# A helical minibinder against a Dyadobacter receiver protein

The target was a response regulator receiver protein from Dyadobacter, possibly a single domain of it. Its binding site spanned helices, strands and loops, and included the end of the chain.

Target sequence: MSILYVDHEINNLNSFKATFRRDAKIYLAKSTEEGLKILDEHKIDVIFADHQMPEMTGLEFLKHASNQYPSSMRVLLTGNAYTEEFRWAAGKGYFHSYVNKPWDEQQLRTLMVSRLY

Starting binder: MKLWELMNQLQFAAEAGDDEKMVQILKDLFKFVKKIGAIKVAKAVIEFLKILLKNHKLSEKIRKEIKKAIKKLKKELKKEKKKAKKQ

The two are predicted to dock like this:
């Protein structure tokens, strides 16, 4: 199983890899541009994208990924209150699940298992 | 329907406070776990329900329904573990 995690914060990237490196092959992207390059170069089973990024939101990134890489499971990570925009976007298939930050390790593991069934 | 779709539907119903929808999805989740018969699936659903209880403001009725579902799922997990030992 291969996982892409997109987040502008270096400490978040490092923490994610340290936590899940034994569960899957971990690809890290510090920008949405880098995330798209990884998706173009590697088959990714699950995408986790942080929503609050300065240039392009995680939602906008996952919308693009849904069009170009539809086979990947898409998970939005957000610290924001759940909005009607998120509900609408989920209904369009832009993302499959969302996670409130700070994320719980077991929650992310259950989402990884859910990709297989 | 896939596991992540059921889990996602339950999470959205919890955010909306839609108790009747939550009860129906809990029934569907249990049927799904029983149909698949995999230890990993039963464990994942139990952990998901525990997280749901911690992270959401739910009615006492729904909290009781989720705890009941966890209890049923733990029984199914024991059955699946016994099957795995025989194989």

All structures and effects on binding described here were computational predictions, and none was measured. Each design was made from the template, meaning the best design up to that point.

## The first helix and its neighbours

The first design changed binder asparagine 8 to glycine, glutamate 15 to isoleucine and alanine 44 to valine. It was predicted to be strongly affinity-enhancing and became the template. Hydrogen bonds from the old residues to target His96 and Tyr98 disappeared, while Ile15 settled against target Tyr82, and binder Phe12 shifted onto target Phe95 and His96. Better nonpolar packing may have outweighed the lost bonds, though no single replacement could be credited.

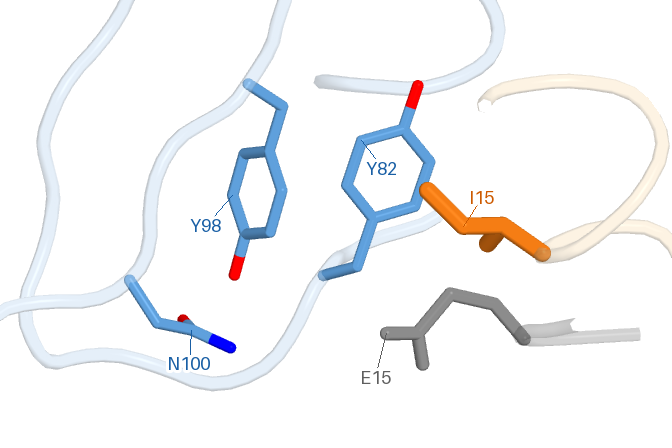
Glutamate 15 to isoleucine, with the old side chain gray, the new one orange, and target Tyr82, Tyr98 and Asn100 blue. The close-ups each come from a single predicted structure, whose polar contacts are dashed; only those that persist from model to model count as bonds in the text.

The next design changed tryptophan 4 to asparagine, phenylalanine 12 to threonine and phenylalanine 32 to methionine. Next to the template, it was predicted to bind far worse. Asn4 gained a backbone hydrogen bond to target Ser114 but lost His96, Thr12 only grazed the target, and Met32 let go of target Tyr117. The smaller or more flexible residues probably could not replace three broad aromatic faces.

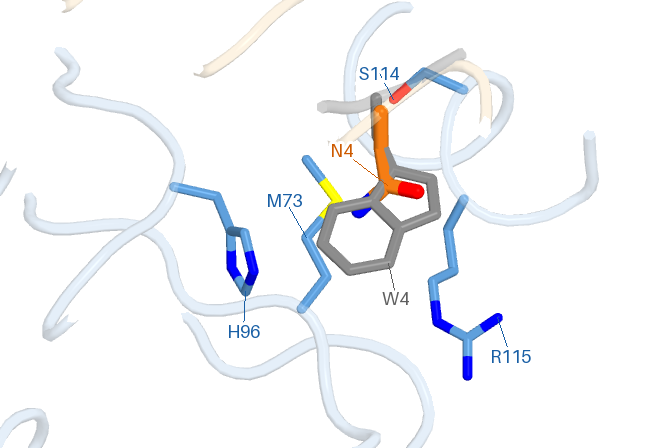
Tryptophan 4 to asparagine, with target Met73, His96, Ser114 and Arg115.

With methionine 7 changed to arginine, glutamine 11 to alanine and isoleucine 15 to threonine, the modelled interaction was severely undermined. The old residues had met target Ser114, Ser97, Tyr98 and Tyr82. The new binder could not be placed reliably, so its contacts offered no explanation.

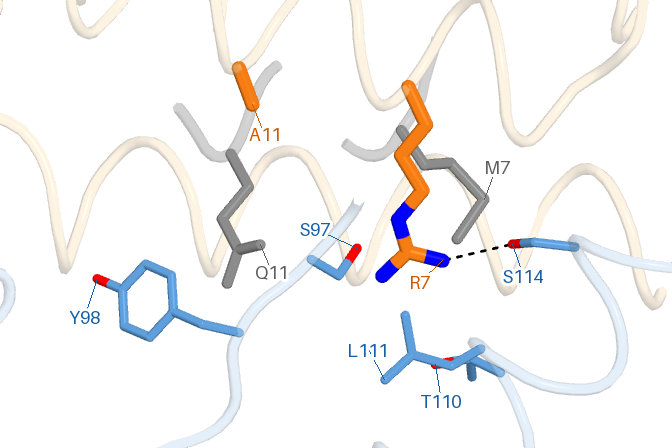
Methionine 7 to arginine and glutamine 11 to alanine, with target Ser97, Tyr98 and Ser114.

## Across the target's helices and strand

Changing methionine 7 to phenylalanine, alanine 16 to aspartate and isoleucine 51 to glutamine was predicted to enhance affinity, and this design became the template. Phe7 kept the contact with target Ser114. Asp16 formed a salt bridge with target Arg87, where alanine had lacked a partner, and Gln51 stayed against target Gln107 while adding a hydrogen bond to Thr110. Polar complementarity, the larger ring or both may have helped.

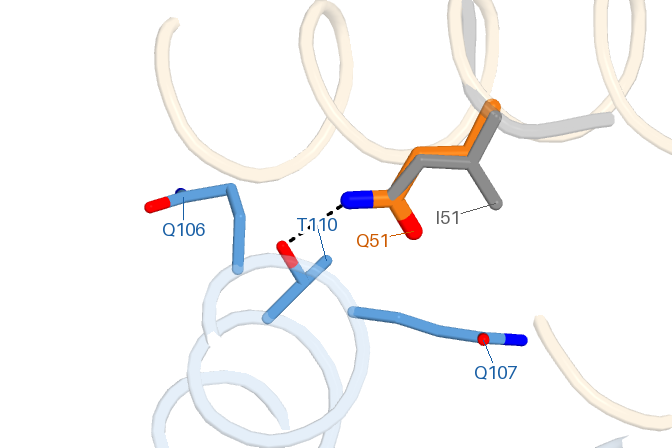
Isoleucine 51 to glutamine, with target Gln106, Gln107 and Thr110.

Another design changed phenylalanine 7 to alanine, glycine 8 to methionine and glutamine 11 to leucine. Its computed binding was far poorer than the template's, and no dependable arrangement emerged. Possible causes included losing the ring against target Ser114, crowding near target His96 and removing the amide that bonded to the backbone of target Tyr98.

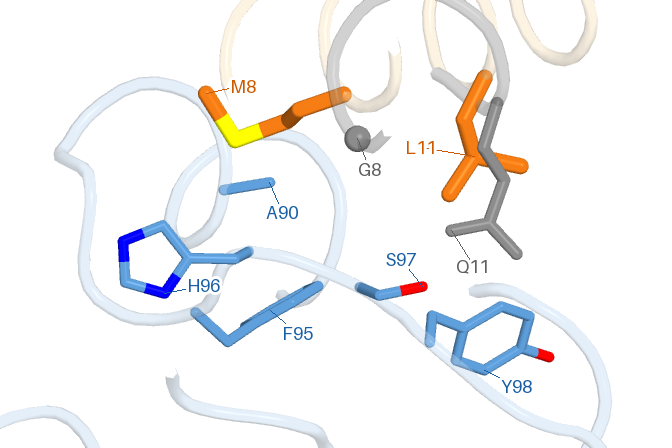
Glycine 8 to methionine and glutamine 11 to leucine, with target His96, Ser97 and Tyr98.

Changing glutamine 11 to leucine, phenylalanine 12 to tyrosine and valine 44 to leucine greatly weakened the predicted interaction. Tyr12 added hydrogen bonds to the backbone of target Phe95 and His96, and Leu44 extended to target Ser114 and Tyr117. Leu11, however, could not hydrogen-bond to the backbone of target Tyr98. Covering that polar group without satisfying it may have been costly.

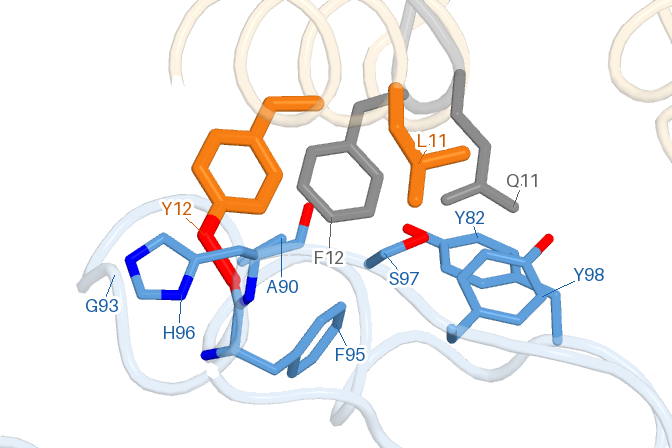
Phenylalanine 12 to tyrosine and glutamine 11 to leucine, with target Phe95, His96 and Tyr98.

## Around the target's terminal tyrosine

The design changing lysine 2 to arginine, isoleucine 36 to valine and glutamine 51 to histidine was predicted to be roughly affinity-preserving, and the template stood. Arg2 bonded to the backbone of target Tyr117 but approached the like charge of Arg115, while Val36 rested on that tyrosine. His51 kept target Gln107 but lost the hydrogen bond to Thr110. These effects may have been small or may have cancelled.

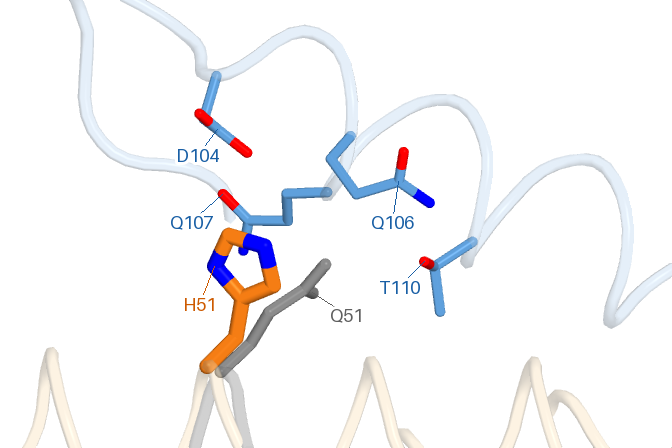
Glutamine 51 to histidine, with target Gln107 and Thr110.

With leucine 3 changed to tryptophan, phenylalanine 32 to isoleucine and glutamate 47 to leucine, the binder was expected to bind far worse than the template. Trp3 added a hydrogen bond to the backbone of target Tyr117, but Ile32 no longer reached that residue. Leu47 still met target Gln106. Disturbed packing around the tyrosine was one plausible cause.

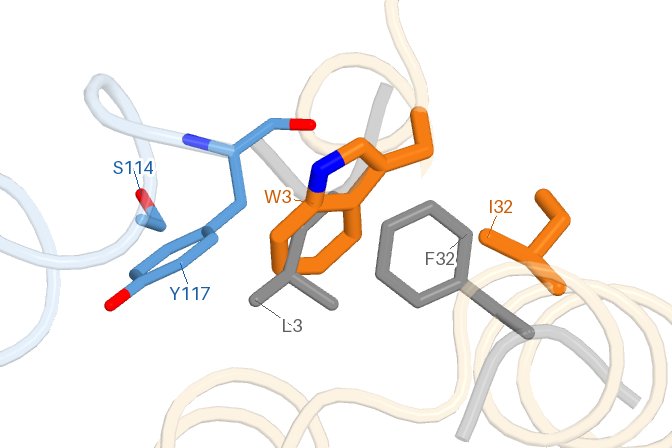
Leucine 3 to tryptophan and phenylalanine 32 to isoleucine, with target Ser114 and Tyr117.

Changing lysine 2 to leucine, leucine 3 to methionine and phenylalanine 12 to leucine sharply undermined the computed interaction. The first two positions kept their partners, whereas Leu12 left target Phe95 and His96 for Tyr82, retaining Ala90. This suggested that a flat ring suited the target loop better than a branched chain.

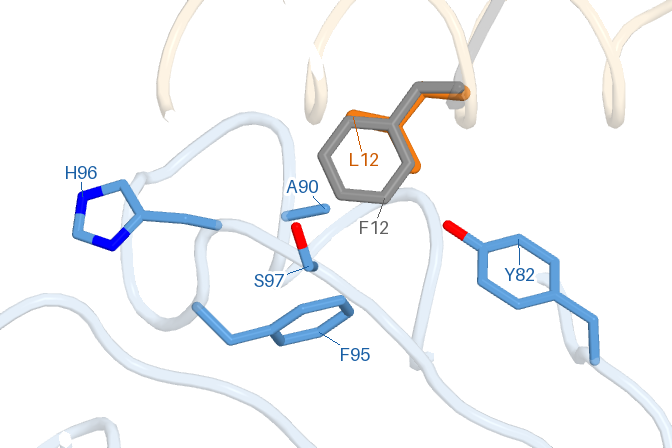
Phenylalanine 12 to leucine, with target Tyr82, Ala90, Phe95 and His96.

## Along the binder's third helix

Changing isoleucine 36 to methionine, valine 44 to leucine and glutamate 47 to lysine was modelled as about neutral for affinity and was not carried forward. Met36 remained marginal, Leu44 again spread to target Ser114 and Tyr117, and Lys47 gave up target Gln106. Leucine's acceptance here pointed to positions 11 and 12 as the likelier trouble in the earlier Leu44 design.

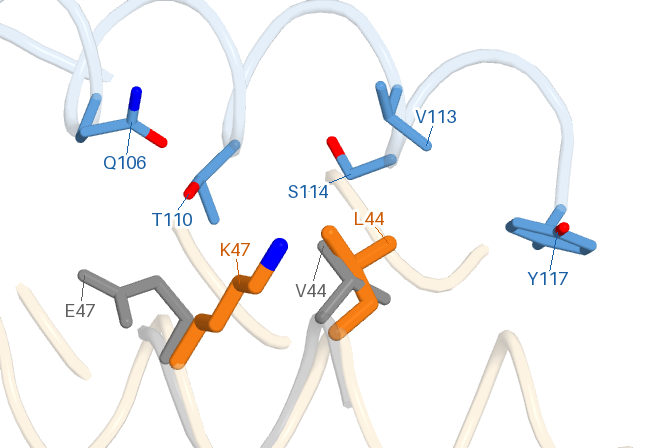
Valine 44 to leucine and glutamate 47 to lysine, with target Gln106, Thr110 and Val113.

A design changing isoleucine 36 to methionine, asparagine 55 to phenylalanine and glutamate 60 to lysine was predicted to bind about as well as the template, which was retained. Phe55 gained contact with target Asp104 and Gln107, polar partners that probably offered a ring little reward. Met36 only brushed target Tyr117, and position 60 stayed outside the interface.

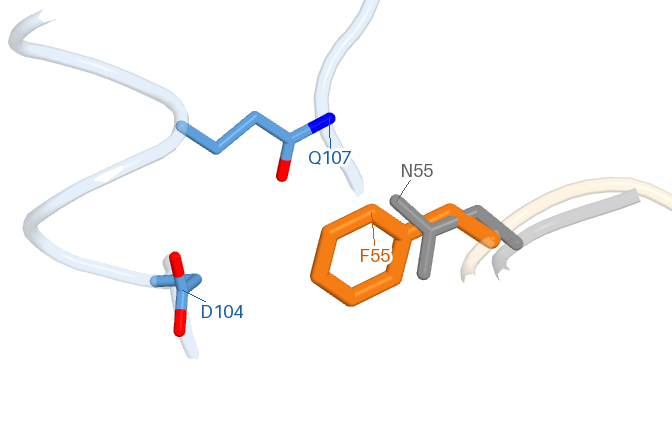
Asparagine 55 to phenylalanine, with target Asp104 and Gln107.

## The first helix and the end of the target chain

Changing leucine 3 to tryptophan, tryptophan 4 to valine and lysine 40 to aspartate was predicted to be strongly affinity-lowering. Trp3 and Asp40 both hydrogen-bonded to target Tyr117, but binder Phe32 lost its hold there. Val4 kept target Met73 and Ser114 while losing His96 and Arg115. The new bonds apparently did not repay the lost aromatic packing.

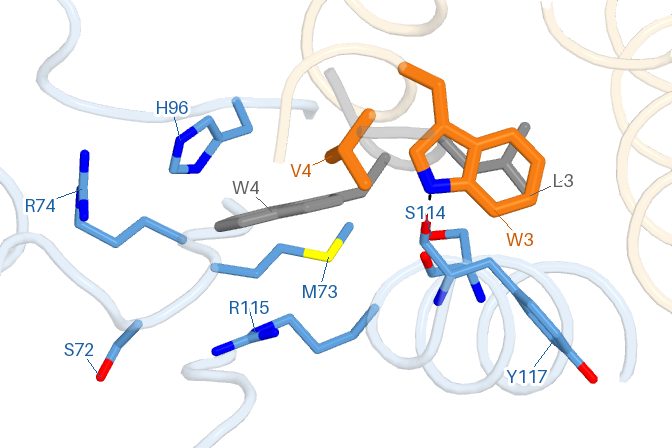
Tryptophan 4 to valine and leucine 3 to tryptophan, with target Met73, His96, Arg115 and Tyr117.

With leucine 3 changed to glutamate, phenylalanine 7 to serine and asparagine 55 to serine, expected binding fell far below the template's. Glu3 hydrogen-bonded to target Ser114 and Tyr117, while neither serine held a lasting contact. Although polar itself, target Ser114 seemed to favor nonpolar cover.

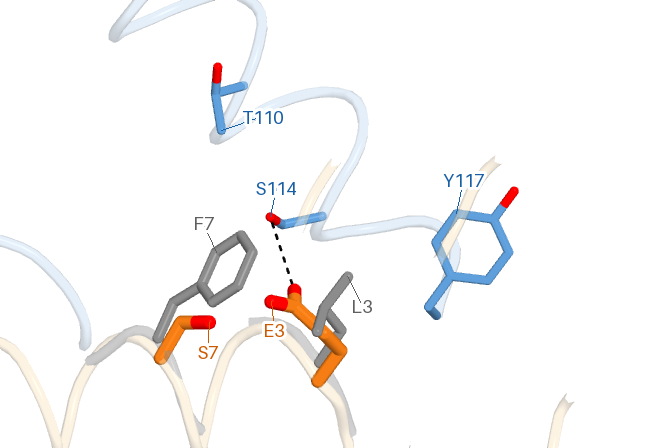
Leucine 3 to glutamate and phenylalanine 7 to serine, with target Thr110, Ser114 and Tyr117.

Changing tryptophan 4 to asparagine, valine 41 to tryptophan and glutamate 47 to histidine badly undermined the modelled interaction. The binder's placement was too uncertain to read contacts from. Losing the large ring between target Met73, His96 and Arg115 may have contributed, as may extra bulk where Val41 had met target Tyr117.

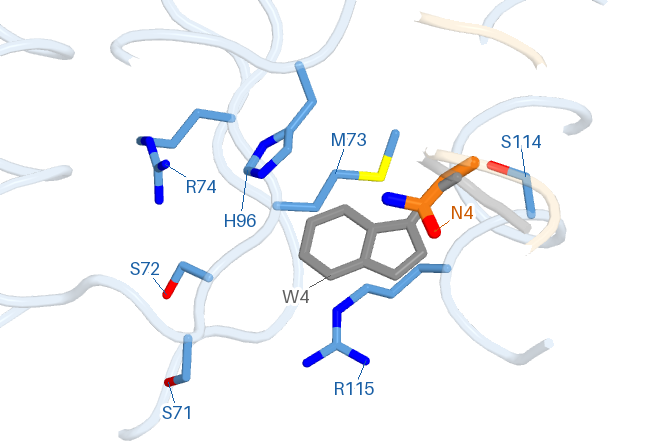
Tryptophan 4 to asparagine, with target Met73, His96, Ser114 and Arg115.

The design changing lysine 2 to arginine, phenylalanine 7 to arginine and glutamine 11 to methionine was computed to lower affinity greatly. Arg2, tolerated earlier, again approached target Arg115. Arg7 left target Ser114 for Thr110 and Leu111, and Met11 lay against target Ser97 and Tyr98 without the bond to the backbone. Positions 7 and 11 were therefore the likelier causes.

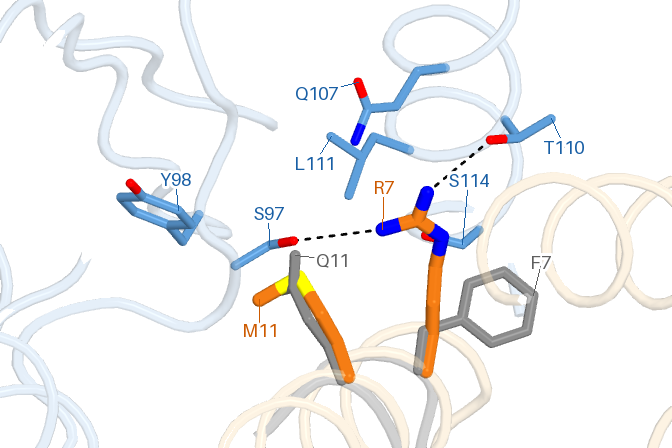
Phenylalanine 7 to arginine and glutamine 11 to methionine, with target Tyr98, Thr110 and Ser114.

## The rim of the interface

With lysine 2 changed to glutamate, lysine 40 to glutamate and glutamine 51 to asparagine, the binder was predicted to bind worse than the template. Position 2 still skimmed target Tyr117. Glu40 touched target Val113 but lost the backbone bond to Tyr117, and the shorter Asn51 missed target Thr110. Each bond had been lost before without evident cost, so neither loss alone explained the result.

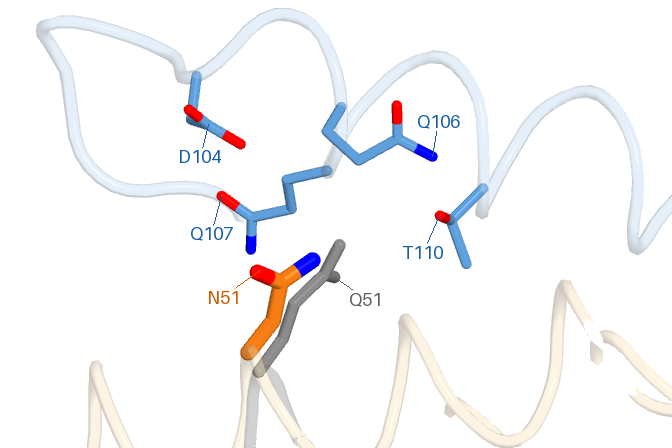
Glutamine 51 to asparagine, with target Gln107 and Thr110.

Changing lysine 2 to glutamate, lysine 40 to proline and lysine 83 to arginine left the predicted interaction essentially undisturbed, and the template stayed. Pro40 lacked the backbone bond to target Tyr117 and, like Glu2, merely grazed it. Position 83 remained out of contact. That bond again appeared dispensable, and Glu2 alone seemed unlikely to explain the preceding decline.

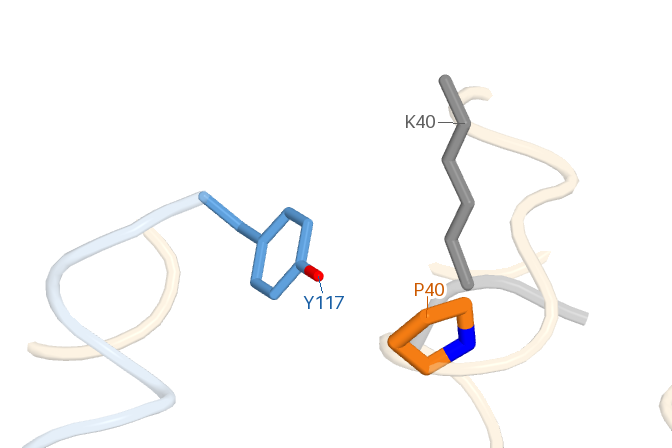
Lysine 40 to proline, with target Tyr117.

## The whole interface

The fourth design was the best overall, with predicted binding far better than the starting binder's. It carried Gly8, Ile15 and Val44 from the first design, together with Phe7, Asp16 and Gln51.

Final binder: MKLWELFGQLQFAAIDGDDEKMVQILKDLFKFVKKIGAIKVAKVVIEFLKQLLKNHKLSEKIRKEIKKAIKKLKKELKKEKKKAKKQ

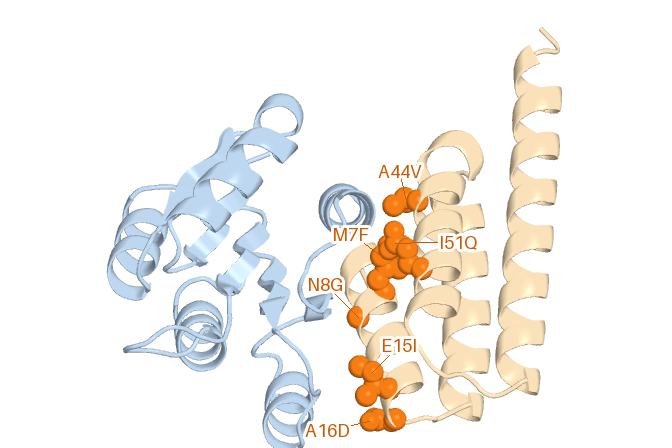
The final complex, with the target pale blue, the binder pale orange and side chains differing from the start as orange spheres.

Because replacements always came in groups, preferences at single positions remained inferences. The predictions favored an interface carried by the binder's first helix: nonpolar Leu3 and Phe7 over target Ser114, a large aromatic Trp4 reaching target Met73, His96 and Arg115, and Phe12 against target Ala90, Phe95 and His96. Among these, Gln11 supplied an amide for the backbone of target Tyr98. Binder Phe32 and Val41 provided nonpolar support for target Tyr117.

The favored combination also placed a minimal residue at binder position 8, aliphatic Ile15 and Val44 against target Tyr82 and Val113, an acid opposite target Arg87 and an amide beside target Thr110. Binder positions 2, 36, 40, 44, 47, 51 and 55 accepted some variation. The predictions argued against shrinking the central aromatic residues, making position 7 small or charged, removing the amide at position 11, and trading packing at positions 3 and 4 for extra hydrogen bonds.